# Fitting a minibinder to a HIRAN domain

How does a small protein grip a surface where oily and charged side chains sit side by side? The site on this HIRAN domain-containing protein, from the Terrabacteria group, mixes leucine, tryptophan and phenylalanine with arginine and glutamate. A binder has to cover the oily groups without stranding the charges, which need water or a polar partner.

Target sequence: MIPLGNDTVLPFIQVDCRGWDIFKNRARNLREAAACESLQASQGYHNSWLTLHEDKKNKYDPNAIELLVRGEAFGNAGYIAKEQTEAVRKLAELCSCKVGDLHVTIARKDFDHLKNVPLVVYGHLIVKDELVNFKQREVI

Starting design, a 92-residue helical minibinder: GLINEILDILIDMAEPPKFKKVVKKNFSKKSQKLVKRILKNLKKIKKEGSIEAAKEAIKDAKEVAKREPKYKDVQSFFARGAKKVLKLLKAQ

Modelled complex:
Amino acid sequence: MIPLGNDTVLPFIQVDCRGWDIFKNRARNLREAAACESLQASQGYHNSWLTLHEDKKNKYDPNAIELLVRGEAFGNAGYIAKEQTEAVRKLAELCSCKVGDLHVTIARKDFDHLKNVPLVVYGHLIVKDELVNFKQREVI
Amino acid sequence: GLINEILDILIDMAEPPKFKKVVKKNFSKKSQKLVKRILKNLKKIKKEGSIEAAKEAIKDAKEVAKREPKYKDVQSFFARGAKKVLKLLKAQ
């Protein structure tokens, strides 16, 4: 990746939402989030209806990352697949942000038949001025 | 607080021209009137803390969900949001 001044790069990964269908209230939360996201033309980076939350108090897996609808206001919509939580943490580290600052979109709208709902998780990577200056010194 | 956070989320969903355009194009005239009343009542709750506006918003959102099944999950979101606000207002 070649750094370019003030350019923003949007690194992303595709991961799965699991456990969304185990409880009726959780399934409803994901369906409502998906419907609202879709209605708002949710391809924009600032219309994330799902937020990620590191569920450190989870007694079964303290590394669990849960999906929340609009933060705590509307509740849990499932969990990031266990084998994919490290990739999410690495993406946050790459973007120099918290896991909860990453953006999430639901990759498939017709997910009612799926146990694993595909998500796109992405962040913002801002090119640092020091990389631009290093390149300029090489020209001299 | 949480009451204002929930209200801002609901109003931000209902107020933009994109949402109004969807409603005008796809909803019956009765449902369009109910959606306008929902937005008016959400703003009234925010301005005055009106329990009656919250109750009417819940009722109207449930009615729109029934009348407009293609948009039931969006209207369910409005109904549940208004219900959360009503519960919080009564707890004050």
């Amino acid at each position: 990746m070649i750094p370019l001044g003030n350019d923003t790069v949007l690194p992303f990964i595709q991961v799965d939402c699991r456990g969304w269908d185990i409880f009726k209230n959780r399934a409803r939360n994901l369906r409502e989030a998906a419907a609202c996201e879709s209605l708002q033309a949710s391809q924009g980076y600032h219309n994330s209806w799902l937020t990620l939350h590191e569920d450190k108090k989870n007694k079964y897996d303290p590394n669990a990352i849960e999906l929340l609808v609009r933060g705590e206001a509307f509740g849990n919509a499932g969990y990031i697949a266990k084998e994919q939580t490290e990739a999410v943490r690495k993406l946050a580290e790459l973007c120099s942000c918290k896991v909860g600052d990453l953006h999430v979109t639901i990759a498939r709208k017709d997910f009612d038949h799926l146990k694993n709902v595909p998500l796109v998780v992405y962040g913002h990577l801002i090119v640092k001025d020091e990389l631009v200056n290093f390149k300029q010194r090489e020209v001299i | 607080g949480l009451i204002n956070e929930i209200l801002d989320i609901l109003i931000d969903m209902a107020e933009p021209p994109k949402f109004k355009k969807v409603v005008k194009k796809n909803f019956s005239k009765k449902s369009q009137k109910l959606v306008k009343r929902i937005l008016k009542n959400l703003k009234k709750i925010k301005k005055e803390g009106s329990i009656e506006a919250a109750k009417e918003a819940i009722k109207d959102a449930k009615e729109v969900a029934k009348r407009e099944p293609k948009y039931k999950d969006v209207q369910s979101f409005f109904a549940r949001g208004a219900k959360k606000v009503l519960k919080l207002l009564k707890a004050q």

All structures and outcomes here are computed from a structure prediction model, with nothing measured. Each mutant is built on the running best and compared with it. Substitutions are always in the binder, and the residues they touch are the target's.

Mutant 1 is p.Glu5Trp + p.Phe77Tyr. Glu5 only grazes the target's Arg70, while Phe77 nestles against Glu32, Cys36, Trp49 and Phe74. The mutant is a far poorer predicted binder, and the model cannot place it reliably. Burying a hydroxyl at 77 could be costly, though the bulky tryptophan may also contribute.

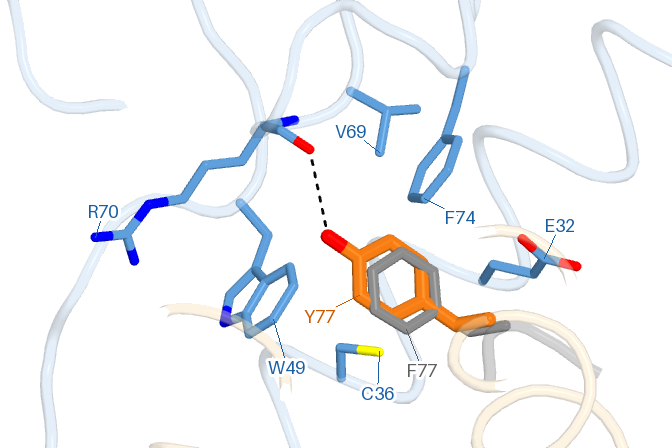
Position 77 in p.Phe77Tyr near the target's Glu32, Cys36, Trp49 and Phe74, with the old side chain gray, the new one orange and target residues blue. Here and below, any dashes link polar atoms that lie close in one sampled model; some don't hold up in repeat predictions, and the text doesn't count them.

Mutant 2 is p.Leu10Met + p.Arg80Leu + p.Gly81Ala. Leu10 and Gly81 just brush the target's Phe74. Arg80 forms a salt bridge with Glu32, hydrogen-bonds to Asn29 and lies against the like-charged Arg28. Predicted affinity decreases sharply, and no dependable pose emerges. Leucine can make neither of arginine's polar bonds, which may be part of the cause.

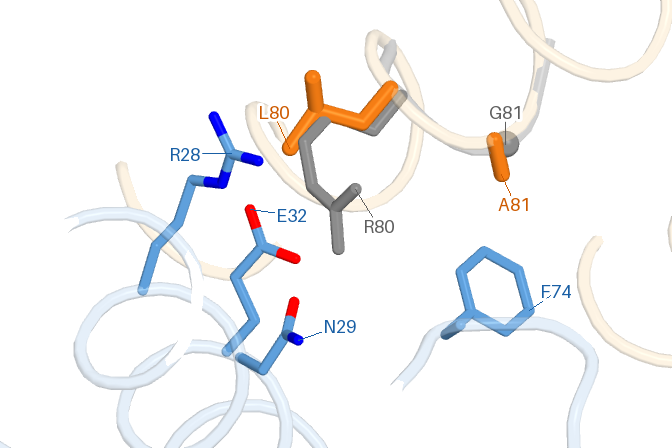
An overlay of p.Arg80Leu + p.Gly81Ala on the earlier pose, with the target's Arg28, Asn29, Glu32 and Phe74.

Mutant 3 is p.Val22Ile + p.Phe77His + p.Arg80Tyr. Val22 rests on the target's Leu39, while Phe77 and Arg80 meet Glu32 and its neighbors. By the model, this design is much less likely to bind, and its placement is uncertain. Losing an oily ring and a positive charge together is a plausible explanation.

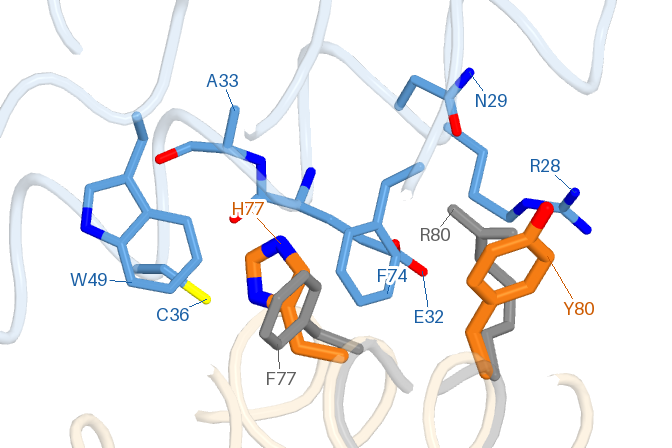
An overlay of p.Phe77His + p.Arg80Tyr on the earlier pose, with the target's Asn29, Glu32, Trp49 and Phe74.

Mutant 4 is p.Phe19Tyr. Phe19, in the binder's second helix, leans on the target's Leu39. Predicted affinity increases greatly, and this becomes the running best. Tyr19 keeps the same partner, so its own contacts do not explain the gain. Elsewhere, the binder's Asp12 gains a salt bridge to Arg70, Pro16 meets Gln40 and Lys18 hydrogen-bonds to the Ser38 backbone, while Val74 leaves Cys36. The hydroxyl may favor a subtly different seating.

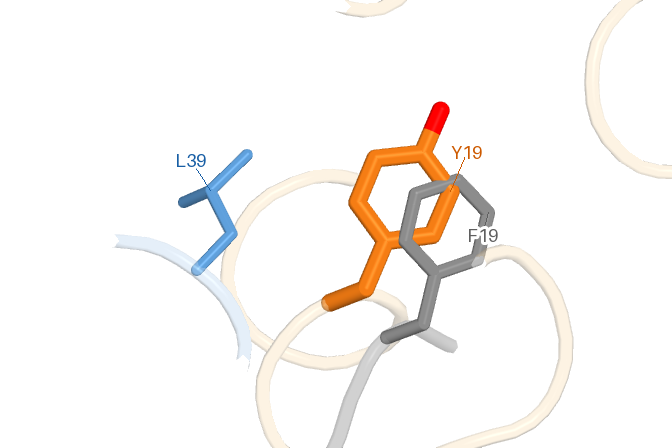
The p.Phe19Tyr substitution beside the target's Leu39.

Mutant 5 is p.Pro16Tyr. Pro16 sits in the loop between the binder's first two helices, against the target's Gln40. The result is a far poorer predicted binder with no trustworthy pose. The large ring may lack room among its present neighbors, or the loop may miss proline's stiffness.

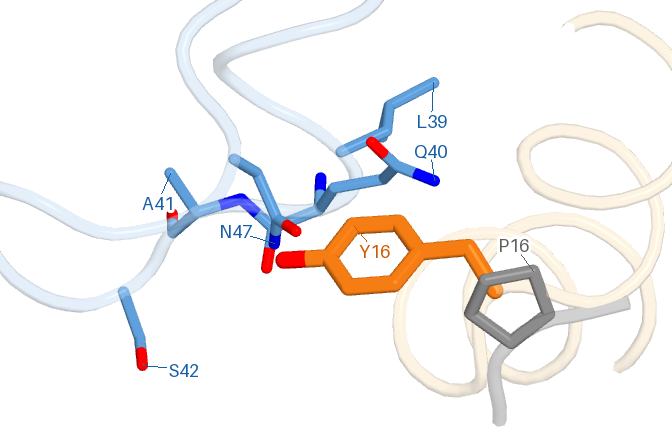
An overlay of p.Pro16Tyr on the earlier pose, with the target's Leu39, Gln40 and Asn47.

Mutant 6 is p.Pro16Tyr + p.Lys18Ile. Pro16 touches the target's Gln40, and Lys18 hydrogen-bonds to the backbone of Ser38 and Ala41 while lying along Leu39 and Gln40. Again predicted affinity drops steeply and the model cannot settle on a complex. Isoleucine's side chain offers no hydrogen bonds, but Tyr16 alone already brings a large loss.

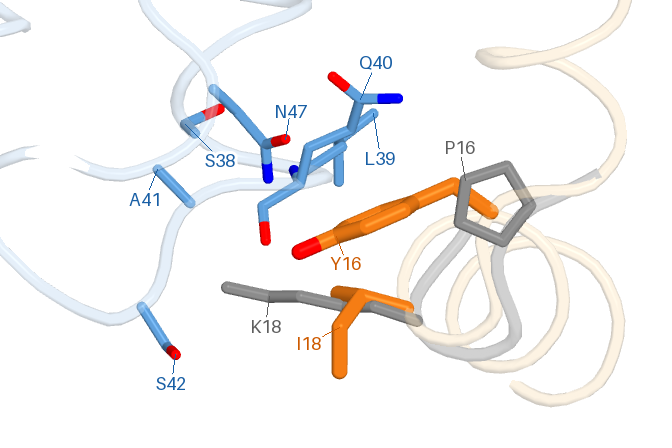
An overlay of p.Pro16Tyr + p.Lys18Ile on the earlier pose, with the target's Ser38, Leu39, Gln40 and Ala41.

Mutant 7 is p.Ile9Leu + p.Lys84Val. Ile9, in the first helix, contacts the target's Trp49, Arg70 and Phe74, and Lys84 also lies against Phe74. The model finds this mutant far less likely to bind. Leu9 keeps Trp49 and Arg70, but neither new residue reaches Phe74, and the salt bridge from the binder's Asp12 disappears. Uncovering that aromatic ring probably contributes.

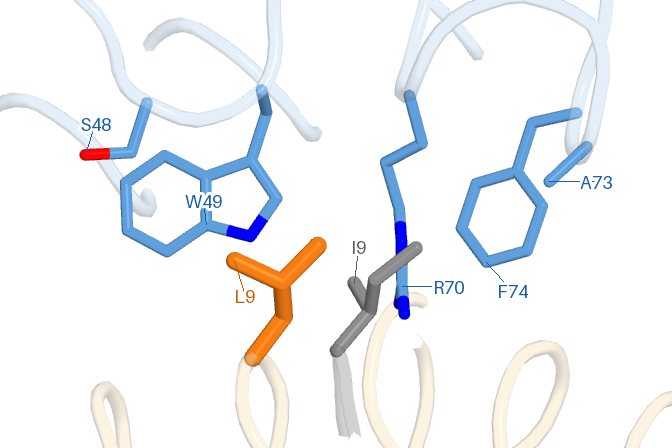
The p.Ile9Leu substitution with the target's Trp49, Arg70 and Phe74.

Mutant 8 is p.Asp12Glu + p.Met13Leu + p.Pro16Tyr. Asp12 pairs with the target's Arg70 and makes a backbone hydrogen bond to Gln40. Met13 spans Cys36, Leu39, Gln40 and Trp49, and Pro16 touches Gln40. This is a better predicted binder, and all three substitutions carry forward.

Glu12 keeps the salt bridge, and Leu13 contacts only Cys36 and Trp49. Tyr16 now covers Leu39, Gln40 and Trp49, hydrogen-bonding to the last two, although the binder's Val22 loses Leu39. Since Tyr16 fares badly alone, it seems to need its new neighbors. Perhaps the shorter leucine vacates space for the ring.

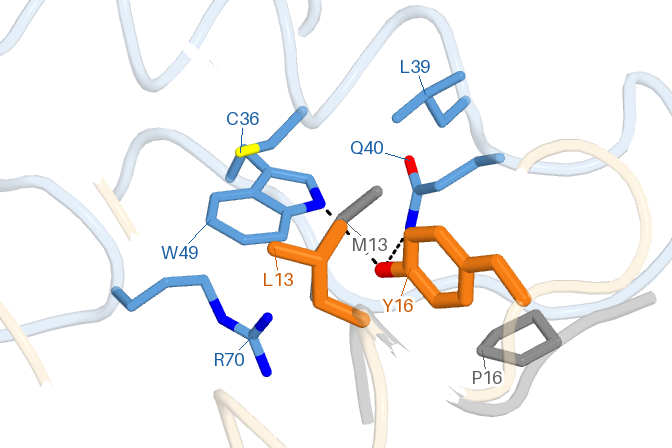
The p.Met13Leu + p.Pro16Tyr substitutions with the target's Cys36, Leu39, Gln40 and Trp49.

Mutant 9 is p.Glu5Pro + p.Tyr16His + p.Phe77Met. Glu5 skims the target's Arg70 and Ala73, Tyr16 holds Leu39, Gln40 and Trp49, and Phe77 sits among Glu32, Cys36, Trp49 and Phe74. A large decrease in predicted affinity follows. Met77 keeps those partners, but His16 retains only Gln40, without a hydrogen bond, and the binder's Lys18 loses Ser38 and Leu39. A loosened loop may be responsible, though Pro5, which makes no lasting contact, could also disturb its helix.

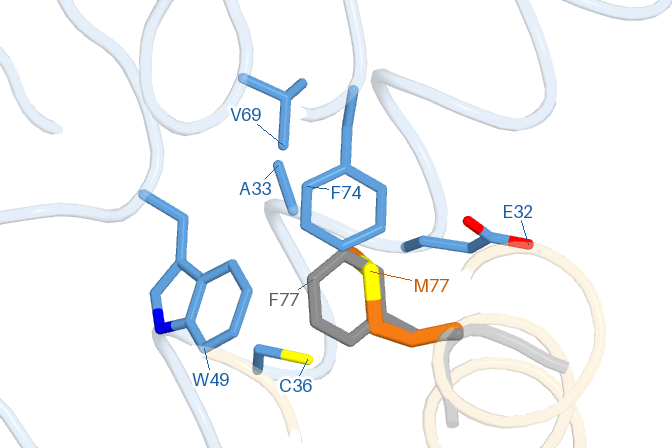
The p.Phe77Met substitution among the target's Glu32, Cys36, Trp49 and Phe74.

Mutant 10 is p.Phe77Arg + p.Arg80Lys. Phe77 covers the target's Cys36, Trp49 and Phe74, and Arg80 bonds to Asn29 and Glu32. The pair yields a much poorer predicted binder that the model cannot dock with confidence. Arginine at 77 would put a charge in oily surroundings, and lysine at 80 keeps the charge but has fewer hydrogen-bond donors. Either could matter.

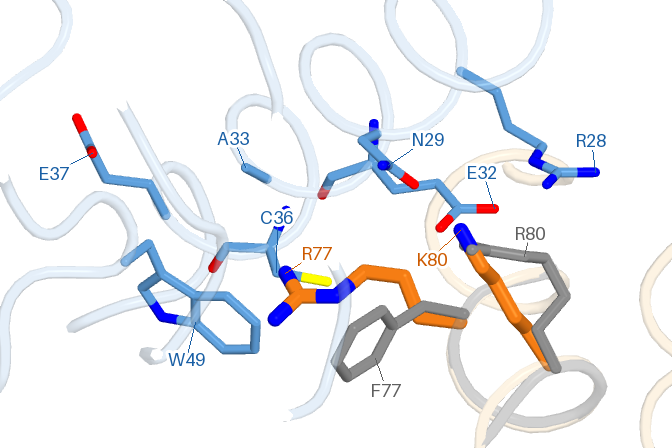
An overlay of p.Phe77Arg + p.Arg80Lys on the earlier pose, with the target's Asn29, Glu32, Cys36 and Trp49.

Mutant 11 is p.Tyr19Thr + p.Val74Ala + p.Lys84Glu. The binder's Tyr19 and Val74 both touch the target's Leu39, Val74 also meets Ala35, and Lys84 rests on the target's Phe74. Binding becomes far less likely, by the model. The binder adopts a different pose, with Glu84 forming a salt bridge to the target's Lys90, close to the like-charged Glu93. Shrinking two side chains around Leu39 may weaken the original grip.

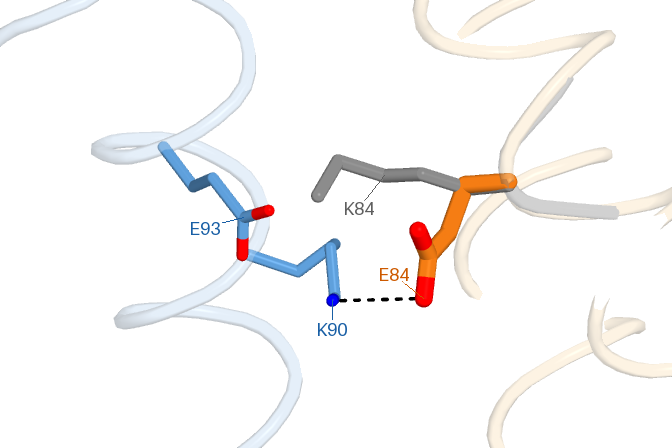
The p.Lys84Glu substitution near the target's Lys90 and Glu93, with the old binder laid onto the new pose.

Mutant 12 is p.Glu5Arg + p.Glu12Arg + p.Tyr16Leu. Glu5 is at the fringe of the interface, Glu12 pairs with the target's Arg70, and Tyr16 hydrogen-bonds to Gln40 and Trp49. Predicted affinity falls a long way. Arg5 finds a salt bridge to Glu72, but Arg12 now faces Arg70's like charge and Leu16 hardly reaches Gln40. Repulsion and lost loop contacts probably outweigh the new pairing.

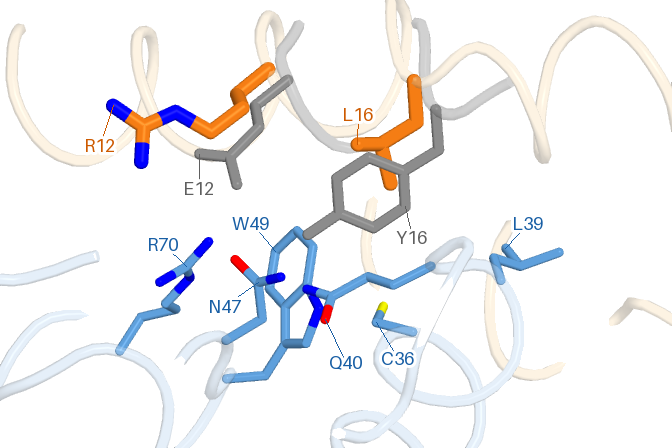
The p.Glu12Arg + p.Tyr16Leu substitutions with the target's Leu39, Gln40, Trp49 and Arg70.

Mutant 13 is p.Ile6Val + p.Arg80Tyr + p.Lys84Arg. Ile6 and Lys84 both contact the target's Phe74, and Arg80 bonds to Asn29 and Glu32. This is a far poorer predicted binder, without a credible pose. Tyrosine cannot replace the salt bridge, and the shorter valine may cover Phe74 less well, but their effects cannot be separated.

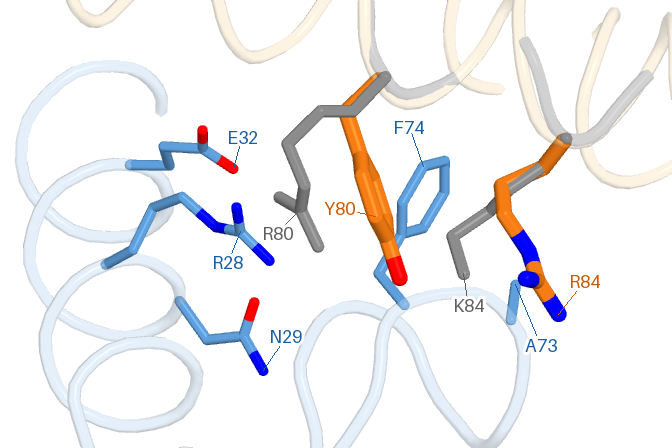
An overlay of p.Arg80Tyr + p.Lys84Arg on the earlier pose, with the target's Asn29, Glu32 and Phe74.

Mutant 14 is p.Asn26Glu + p.Glu52Lys. Asn26 in the second helix and Glu52 in the fourth make no consistent contact with the target. By the model, the mutant is more likely to bind, and it becomes the running best. Neither new residue holds a contact either, so the interface does not explain the gain. An effect on the binder's own fold or overall charge is possible.

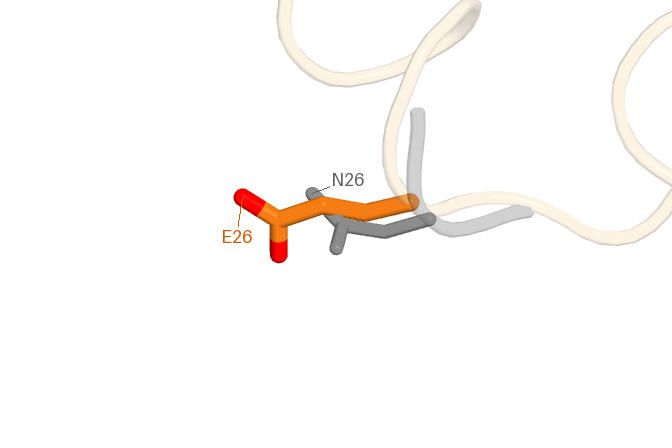
The p.Asn26Glu substitution, with no target residue close enough to draw.

Mutant 15 is p.Glu12Ser + p.Asp73Glu. Glu12 makes the salt bridge to the target's Arg70, and Asp73 lies against Arg31 and Glu32. Predicted affinity decreases heavily. In a different pose, Ser12 touches the target's Phe12 and hydrogen-bonds to its backbone, while Glu73 grazes Leu125 and Ile126. Losing the charge pair may help dislodge the binder.

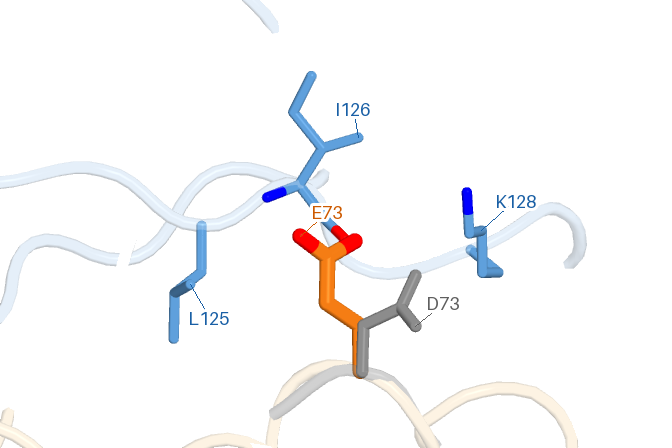
The p.Asp73Glu substitution near the target's Leu125, Ile126 and Lys128, with the old binder laid onto the new pose.

Mutant 16 is p.Arg80His. Arg80 lies beside the target's Arg28 and bonds to Asn29 and Glu32. This change alone makes a much poorer predicted binder. His80 holds no stable contact, the pose shifts, and the binder's Tyr16 loses its hydrogen bond to Gln40. Histidine is shorter and mostly neutral, which suggests that arginine's reach and bonding are worth the nearby like charge.

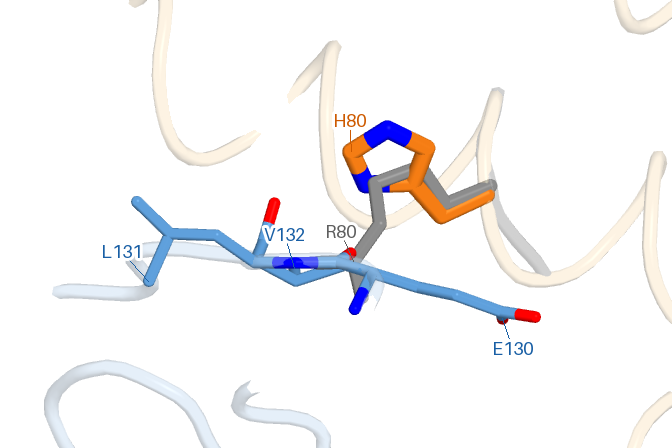
The p.Arg80His substitution near the target's Glu130, Leu131 and Val132, with the old binder laid onto the new pose.

Mutant 17 is p.Leu13Phe. Leu13 fits against the target's Cys36 and Trp49. The model rates the mutant far less likely to bind. Phe13 keeps both partners and adds Leu39, but the binder's Tyr16 loses Trp49 entirely and Ile6 loses Phe74. The larger ring seems to crowd Tyr16, supporting the idea that positions 13 and 16 share limited space.

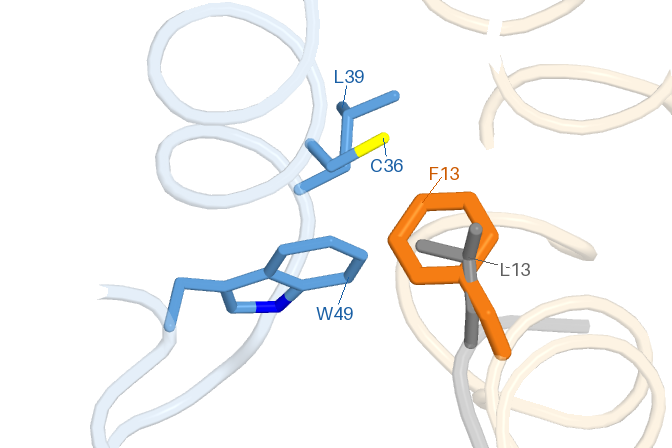
The p.Leu13Phe substitution with the target's Cys36, Leu39 and Trp49.

Mutant 18 is p.Ser76Thr + p.Arg80Tyr + p.Lys84Leu. Ser76 hydrogen-bonds to the target's Glu32, Arg80 forms a salt bridge with it, and Lys84 touches Phe74. Predicted affinity is far lower, and no reliable complex forms in the model. Threonine keeps a hydroxyl, so losing Arg80 is the likelier cause, though all three changes could contribute.

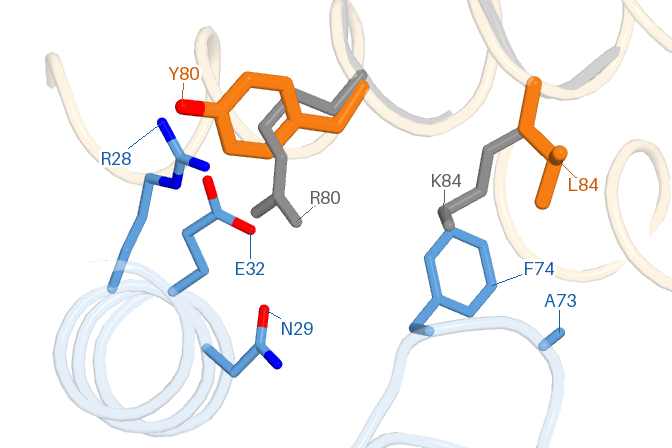
An overlay of p.Arg80Tyr + p.Lys84Leu on the earlier pose, with the target's Arg28, Asn29, Glu32 and Phe74.

The overall best is mutant 14, a far better predicted binder than the start, with a confidently modelled interface. It carries p.Asp12Glu + p.Met13Leu + p.Pro16Tyr + p.Phe19Tyr + p.Asn26Glu + p.Glu52Lys.

Final sequence: GLINEILDILIELAEYPKYKKVVKKEFSKKSQKLVKRILKNLKKIKKEGSIKAAKEAIKDAKEVAKREPKYKDVQSFFARGAKKVLKLLKAQ

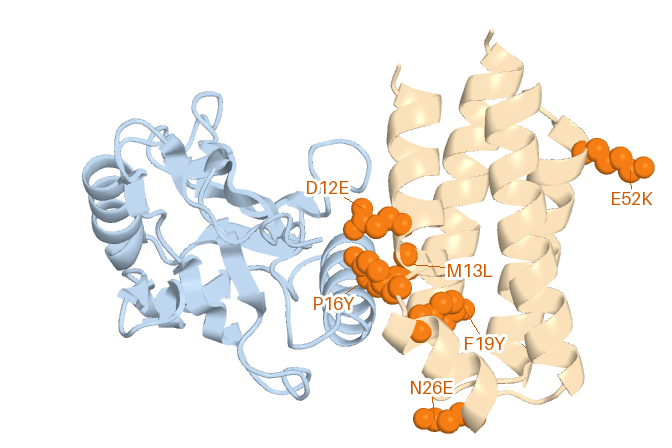
The final complex, with the target pale blue, the binder pale orange and side chains that differ from the start as orange spheres.

For this target, the predictions favor an oily center with matched polar groups around it. The binder's Phe77 and Leu13 cover the target's Cys36 and Trp49, while Ile6, Ile9 and Lys84 join Phe77 around Phe74. Every mutant that replaces Phe77 fares much worse, though it is never changed alone. The target's Leu39 is covered by the binder's Val74 and by Tyr19, which is preferred to phenylalanine. Tyrosine at 16 adds hydrogen bonds to Gln40 and Trp49, but is favored only alongside Glu12 and Leu13.

At the edges, the predictions favor an acidic residue at binder position 12 facing Arg70, and arginine at 80 facing Asn29 and Glu32. The binder's Ser76 and Lys18 add hydrogen bonds to Glu32 and the Ser38 backbone. The model's results argue against replacing Arg80, putting a positive charge at 12, crowding position 13, or shortening the side chains that cover Leu39 and Phe74.